Improving a Minibinder, Round by Round

The target is an HTH LytTR-type domain-containing protein from Paenibacillus.

Target sequence: MELLGVRVENGKPVGDFDTFSIDDLYFAEAFRPKANHILPLFHTRKGTFTVLTTLDEHYEAFKKYECIKLLDSSVFANIENIEYAKQDGRGAIVYFKDYPKPVYVSRDKKKYIRHLMTKSLL

Starting binder sequence: MKIYEFRISFLGKEITLIVSESILDSVDKKLARLSQVFGISVEKSILSKGKNAESSGDREEIADVLVEAMERRAEKIKNSV

The two are predicted to dock like this:
Amino acid sequence: MELLGVRVENGKPVGDFDTFSIDDLYFAEAFRPKANHILPLFHTRKGTFTVLTTLDEHYEAFKKYECIKLLDSSVFANIENIEYAKQDGRGAIVYFKDYPKPVYVSRDKKKYIRHLMTKSLL
Amino acid sequence: MKIYEFRISFLGKEITLIVSESILDSVDKKLARLSQVFGISVEKSILSKGKNAESSGDREEIADVLVEAMERRAEKIKNSV
């Protein structure tokens, strides 16, 4: 599935668009460009994009894919693009392959990335 | 409220646009205009039952940005002969 998104630069939608697949996705988060306006922000290897409906509605459309998991109340990710995860308090932080931005994982969602947790070496 | 999947054949690519019912009529009209001018095929289906739409005004603005960008790209290719 190739999705159509409006490119976002410096926190603002710009007059450009592109397509991206689920395989291109790192994570999607709630994004607040204005005080009363919450938009999805898709972080992909092709850049960052916003879309025409809510983060929750996109998650409902994508949760059928095994690789798509809700990691926090306002973040879903493609777990196949996660390189590794580290414990962080009661939750975790995940790091993506070739992408600098990490994502927090709430305690009850750690089950989805347990296989990616960095083991302690002594 | 329903969530719709638009399957669009645009400039030799098959792309998907996910649209909430709250902006469906507006997106339909914008894509119909593009289809008439540039011969774009559009297929629409219900993807899932969605939640109530929050605000349509901001989605309308993003839809305008998207459609205007698609129109510019289509015109650029049409005029490149």

All structures and outcomes here come from a structural model, so they are plausible predictions that no experiment has checked.

Problem 1. What does I3->N + F10->Q do to the starting binder?

Solution. Predicted affinity falls sharply, so the starting design stays. Binder I3 rests against target E57, and binder F10 against target F17. With both replaced by polar amides, the binder has no reliable placement, probably because it loses nonpolar contact surface.

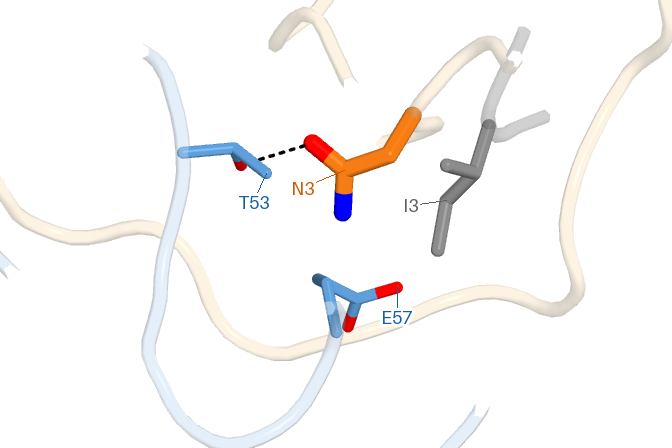
I3->N near target T53 and E57, with the old side chain gray, the new one orange and target residues blue. Here and below, any dashes link polar atoms that lie close in one sampled model; the text goes by what most predictions agree on, which may be fewer bonds.

Problem 2. How does I3->N + L66->I + A69->M fare?

Solution. It ranks far worse and is dropped. Originally, helix residue L66 meets target L4, V6 and F17, and A69 also meets target F17. The variant's binding mode is uncertain. Branched isoleucine or longer methionine may fit this patch poorly, but I3->N could equally be responsible.

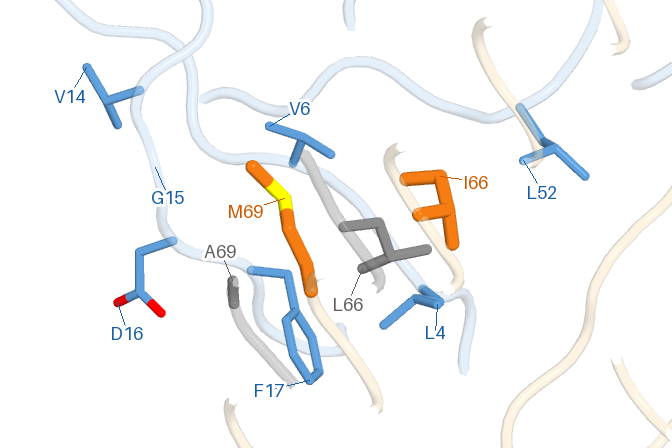
L66->I + A69->M near target L4, V6, F17 and L52.

Problem 3. What follows from S20->I + R73->G?

Solution. The pair is predicted to impair binding severely and is discarded. S20 only grazes target T53 and E57, whereas R73 forms a salt bridge with target D16 and a hydrogen bond to the backbone of target F17. No convincing complex emerges, perhaps because glycine removes those bonds and loosens the helix.

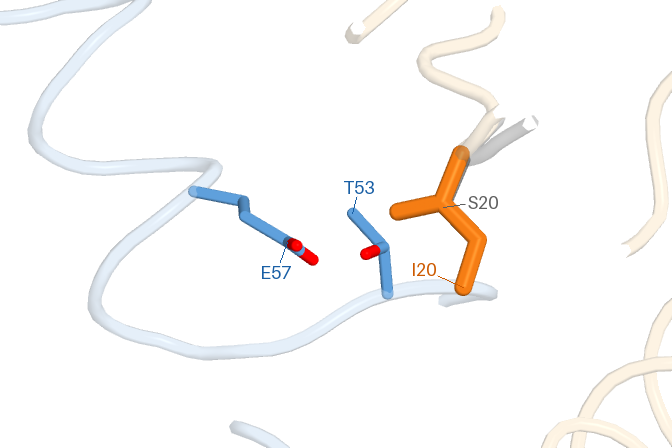
S20->I near target T53 and E57.

Problem 4. How does K49->R do alone?

Solution. Predicted affinity is essentially unchanged, and K49 stays. Neither positive side chain holds a lasting contact with the target. Elsewhere, binder R59 loses its hydrogen bond to the backbone of target L52, at no evident cost.

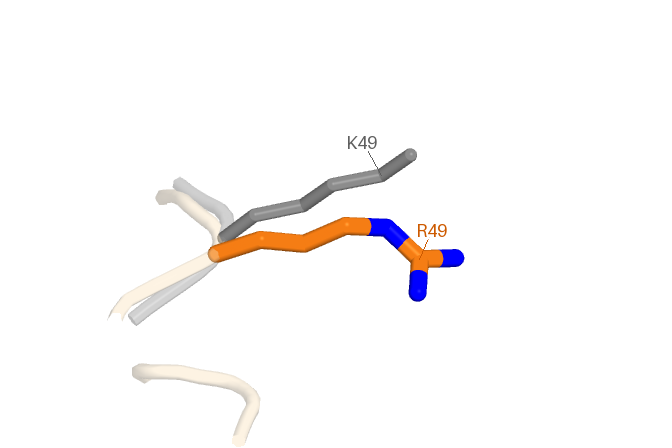
K49->R, with no target residue close enough to draw.

Problem 5. Does D58->S + A69->V + R73->K help or hurt?

Solution. It is expected to hurt greatly and is set aside. D58 hydrogen-bonds to target H37, while A69 and R73 lie against target F17. The new contacts are uncertain. Serine may be too short, valine too bulky, or lysine unable to reproduce arginine's hydrogen bonds despite sharing its charge.

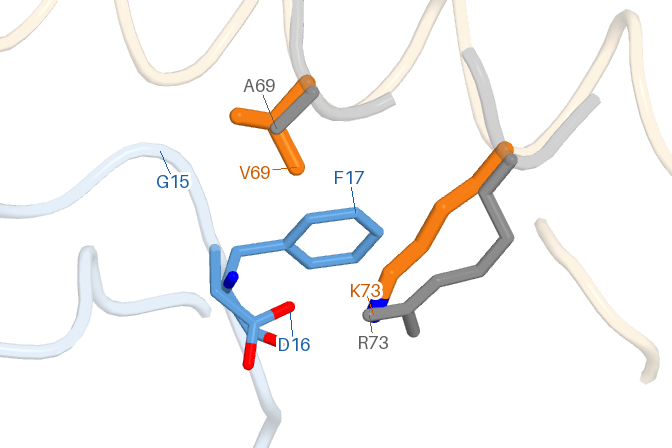
A69->V + R73->K, overlaid on the earlier pose, near target G15, D16 and F17.

Problem 6. What happens with S20->A + R59->Y + I62->V?

Solution. Predicted affinity rises, making this the best design so far. Where S20 made only glancing contact, A20 sits against target T53 and forms a backbone hydrogen bond with target L52. Y59 trades arginine's bonds to the target backbone at I38 and L52 for bonds at T53 and T54, and also reaches target P40. V62 loses target P13 but keeps V6, L39, T50 and L52. A closer loop and a broad aromatic ring may explain the gain, though no mutation is tested alone.

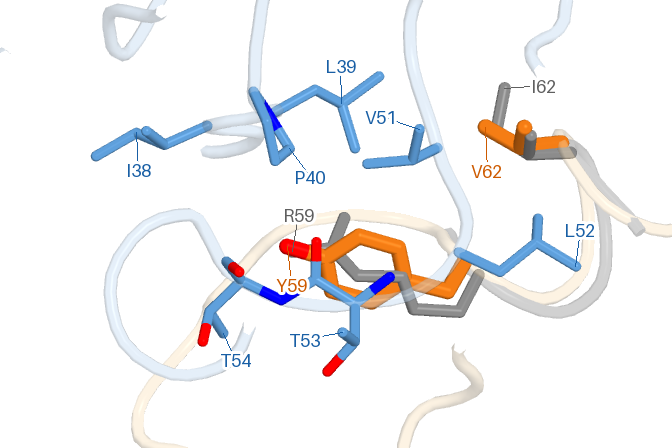
R59->Y + I62->V near target L39, P40, L52, T53 and T54.

Problem 7. On that design, what does I18->L do?

Solution. It is predicted to boost binding and is kept. Strand residue I18 touches target L3, T53, H58 and F62, while L18 retains only H58. The contacts do not explain the gain, although leucine's different branching might relieve strain.

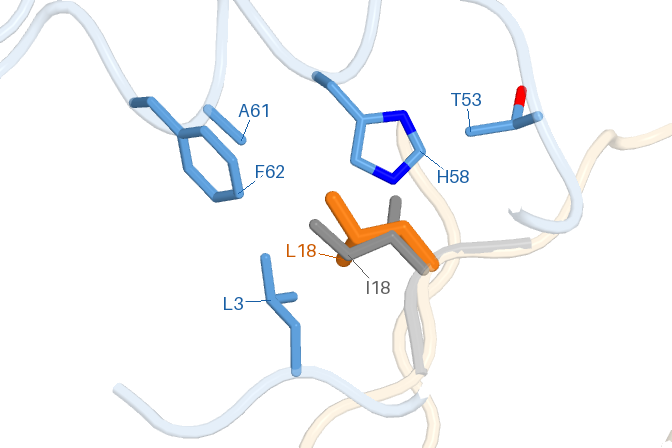
I18->L near target L3, T53, H58, A61 and F62.

Problem 8. How does I23->V + A63->L compare with the best design so far?

Solution. It ranks worse and is dropped. Before and after, position 23 skims target L52 and position 63 presses against it. Binder V65 gains target V14, but binder M1, V19 and M70 lose target E57, L52 and L4, respectively. The larger leucine may nudge the helix out of place.

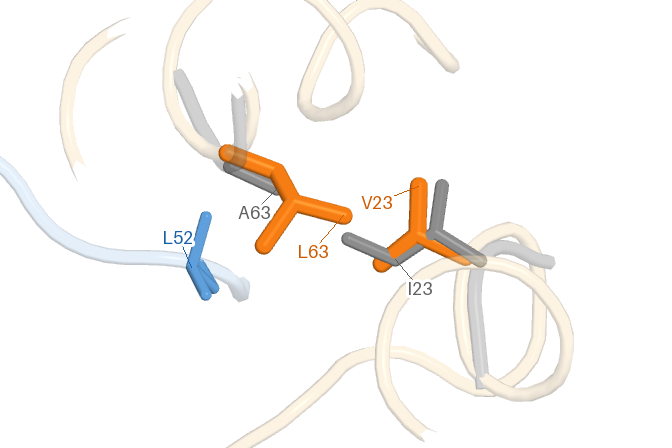
I23->V + A63->L near target L52.

Problem 9. What is the effect of L18->K + A20->T + V65->I?

Solution. Predicted affinity falls steeply, and the set is rejected. L18 lies against target H58, which K18 only brushes. T20 preserves alanine's contacts and I65 reaches target P13, but the binder shifts and its V62 loses target L39. A charge in a partly nonpolar site is one plausible cause.

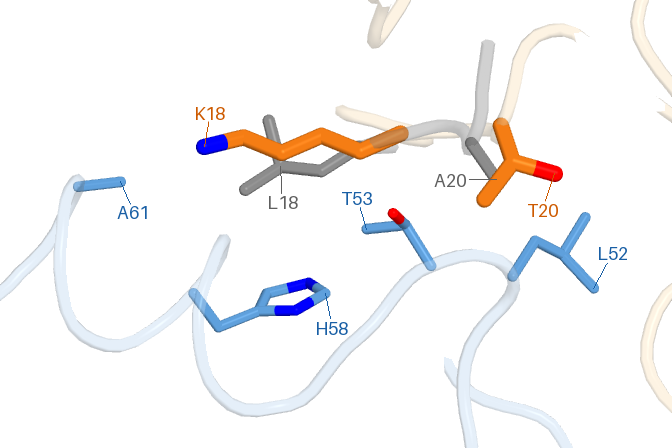
L18->K + A20->T near target L52, T53, H58 and A61.

Problem 10. Where does F10->M + L18->E rank?

Solution. It ranks far worse, so neither mutation is kept. The ring that meets target F17 disappears, a charge replaces the leucine beside target H58, and the binder cannot be placed reliably. Either change could weaken the nonpolar fit.

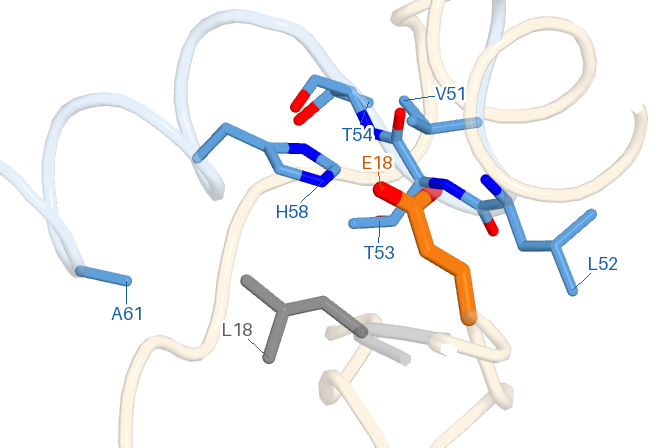
L18->E, overlaid on the earlier pose, near target T53, H58 and A61.

Problem 11. What does a round with K2->R + E14->P bring?

Solution. It is predicted to diminish binding and is discarded. K2 lightly touches target E57, while R2 has no regular partner, and neighboring binder M1 loses target E57 too. Position 14 still grazes target E2, but proline lacks a backbone amide hydrogen and may distort the strand.

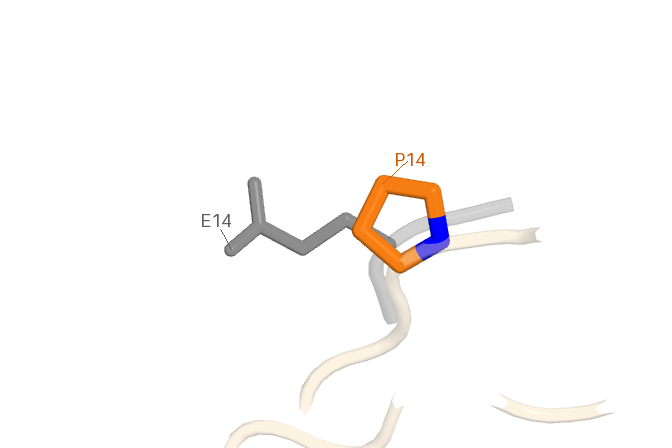
E14->P, with no target residue close enough to draw.

Problem 12. How does F10->W + V19->R turn out?

Solution. This pair is expected to hurt badly and is left behind. F10 and V19 contact target F17 and L52, respectively, and the variant has no dependable pose. Tryptophan may be too large, or charged arginine a poor partner for leucine.

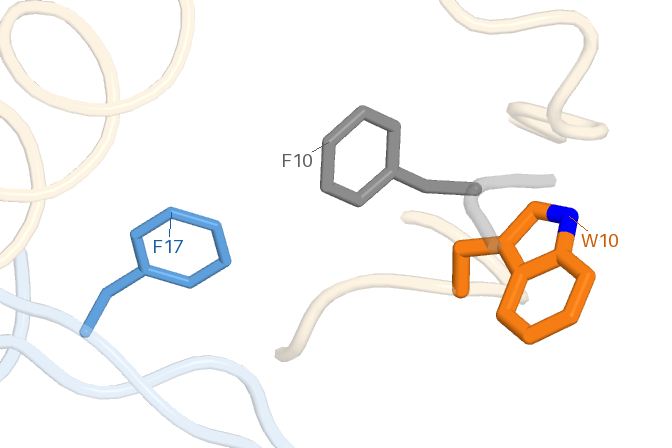
F10->W, overlaid on the earlier pose, near target F17.

Problem 13. What about K13->F + K49->R?

Solution. Predicted affinity falls, and both lysines stay. K13 hydrogen-bonds to target T19, despite lying near the like charge of target K46. Neither F13 nor R49 engages the target consistently. Since K49->R was neutral in round 4, the lost hydrogen bond is the likelier cause.

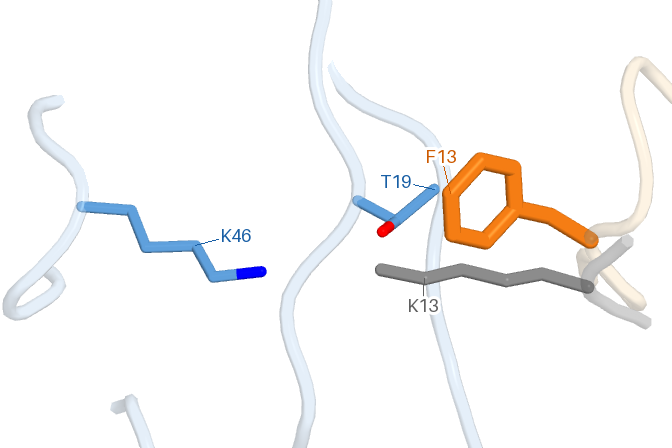
K13->F near target T19 and K46.

Problem 14. How does the design respond to F10->L + M70->F?

Solution. It ranks far worse, and the pair is dropped. F10 and M70 both touch target F17, and M70 also meets target L4. Although the replacements are hydrophobic, no clear binding mode remains, suggesting that shape matters at this patch.

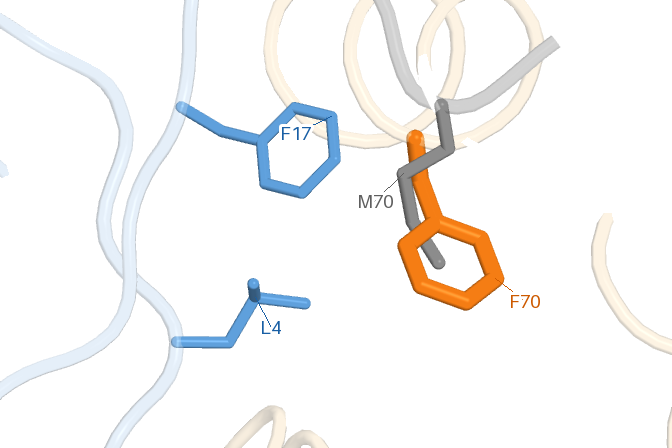
M70->F, overlaid on the earlier pose, near target L4 and F17.

Problem 15. What comes of M1->H + N52->S?

Solution. The pair is predicted to improve binding and is carried forward. M1 lies against target E57 and E60, whereas H1 only brushes E57. N52 has no lasting partner, but S52 hydrogen-bonds to target E57. Polar partners may suit this acidic spot, though the two effects cannot be separated.

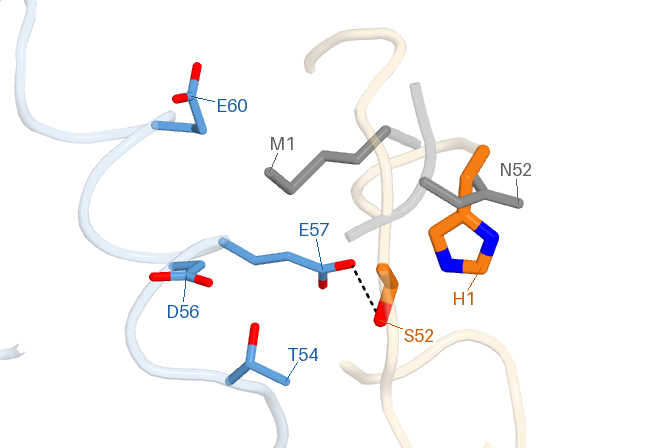
M1->H + N52->S near target T54, D56, E57 and E60.

Problem 16. Does A20->N + V65->I help or hurt?

Solution. It is expected to help, and both mutations are kept. N20 preserves the backbone bond to target L52 and adds a hydrogen bond to target T53. I65, like valine, makes only marginal contact. Elsewhere, binder H1 now hydrogen-bonds to target E57, and binder L66 reaches target L52. The added polar bonds plausibly contribute, but neither mutation is isolated.

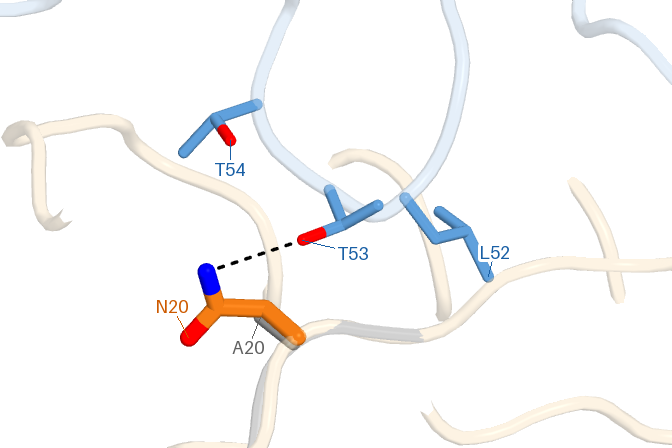
A20->N near target L52, T53 and T54.

Problem 17. What does K49->R + G50->S do?

Solution. Predicted affinity falls sharply, and the pair is rejected. Neither position holds the target before or after, so direct contacts offer no explanation, yet the binder adopts a different pose. Given round 4, G50->S is the likelier cause, perhaps because glycine permits a backbone shape that serine disfavors.

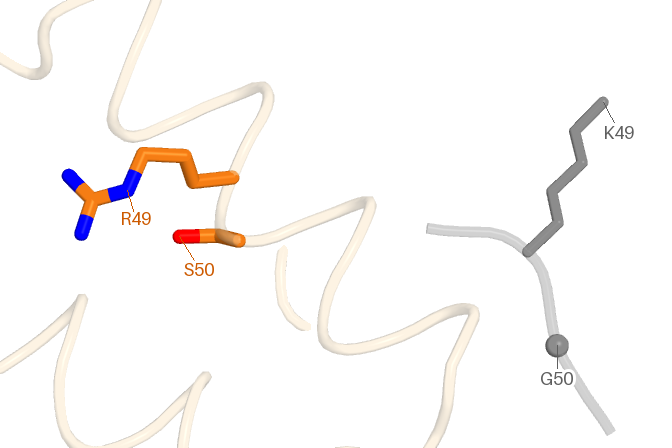
K49->R + G50->S, with the old binder overlaid on the new pose and no target residue close enough to draw.

The best design overall comes from round 16 and ranks far better than the start. It carries M1->H + I18->L + S20->N + N52->S + R59->Y + I62->V + V65->I.

Final binder sequence: HKIYEFRISFLGKEITLLVNESILDSVDKKLARLSQVFGISVEKSILSKGKSAESSGDYEEVADILVEAMERRAEKIKNSV

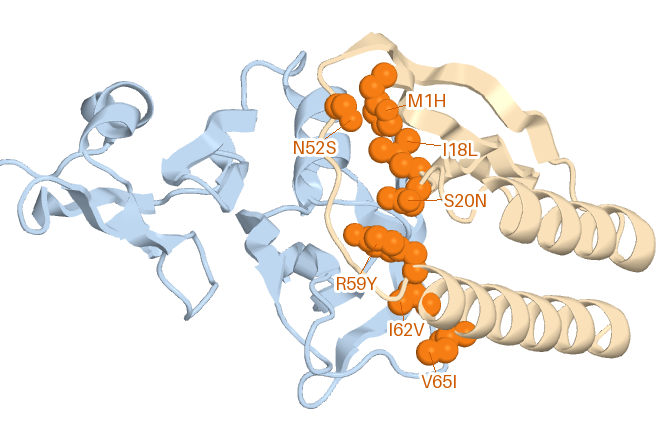
The final complex, with the target pale blue, the binder pale orange and side chains that differ from the start as orange spheres.

The predictions favor a binder that covers target L4, V6, F17 and L52 with well-fitted nonpolar side chains: F10, I15, L17 and V19 in and around the strands, and V62, A63, L66, A69 and M70 on the helix. They prefer leucine at position 18, beside target H58, and a combination that lays aromatic Y59 across target L39 and L52 to T54.

They also favor polar links around that core. Binder T16 pairs with the backbone of target E2 and L4, and N20 bonds to target L52 and T53. Binder H1 and K13 hydrogen-bond to target E57 and T19, while binder E61 and R73 form salt bridges with target K34 and D16.

The predictions argue against charge at binder positions 18 and 19, asparagine at 3, proline at 14, extra bulk at 63, 69 or 70, and the replacements tried for F10, K13, G50 and R73. Each of these cautions is an inference from mutations made in combination.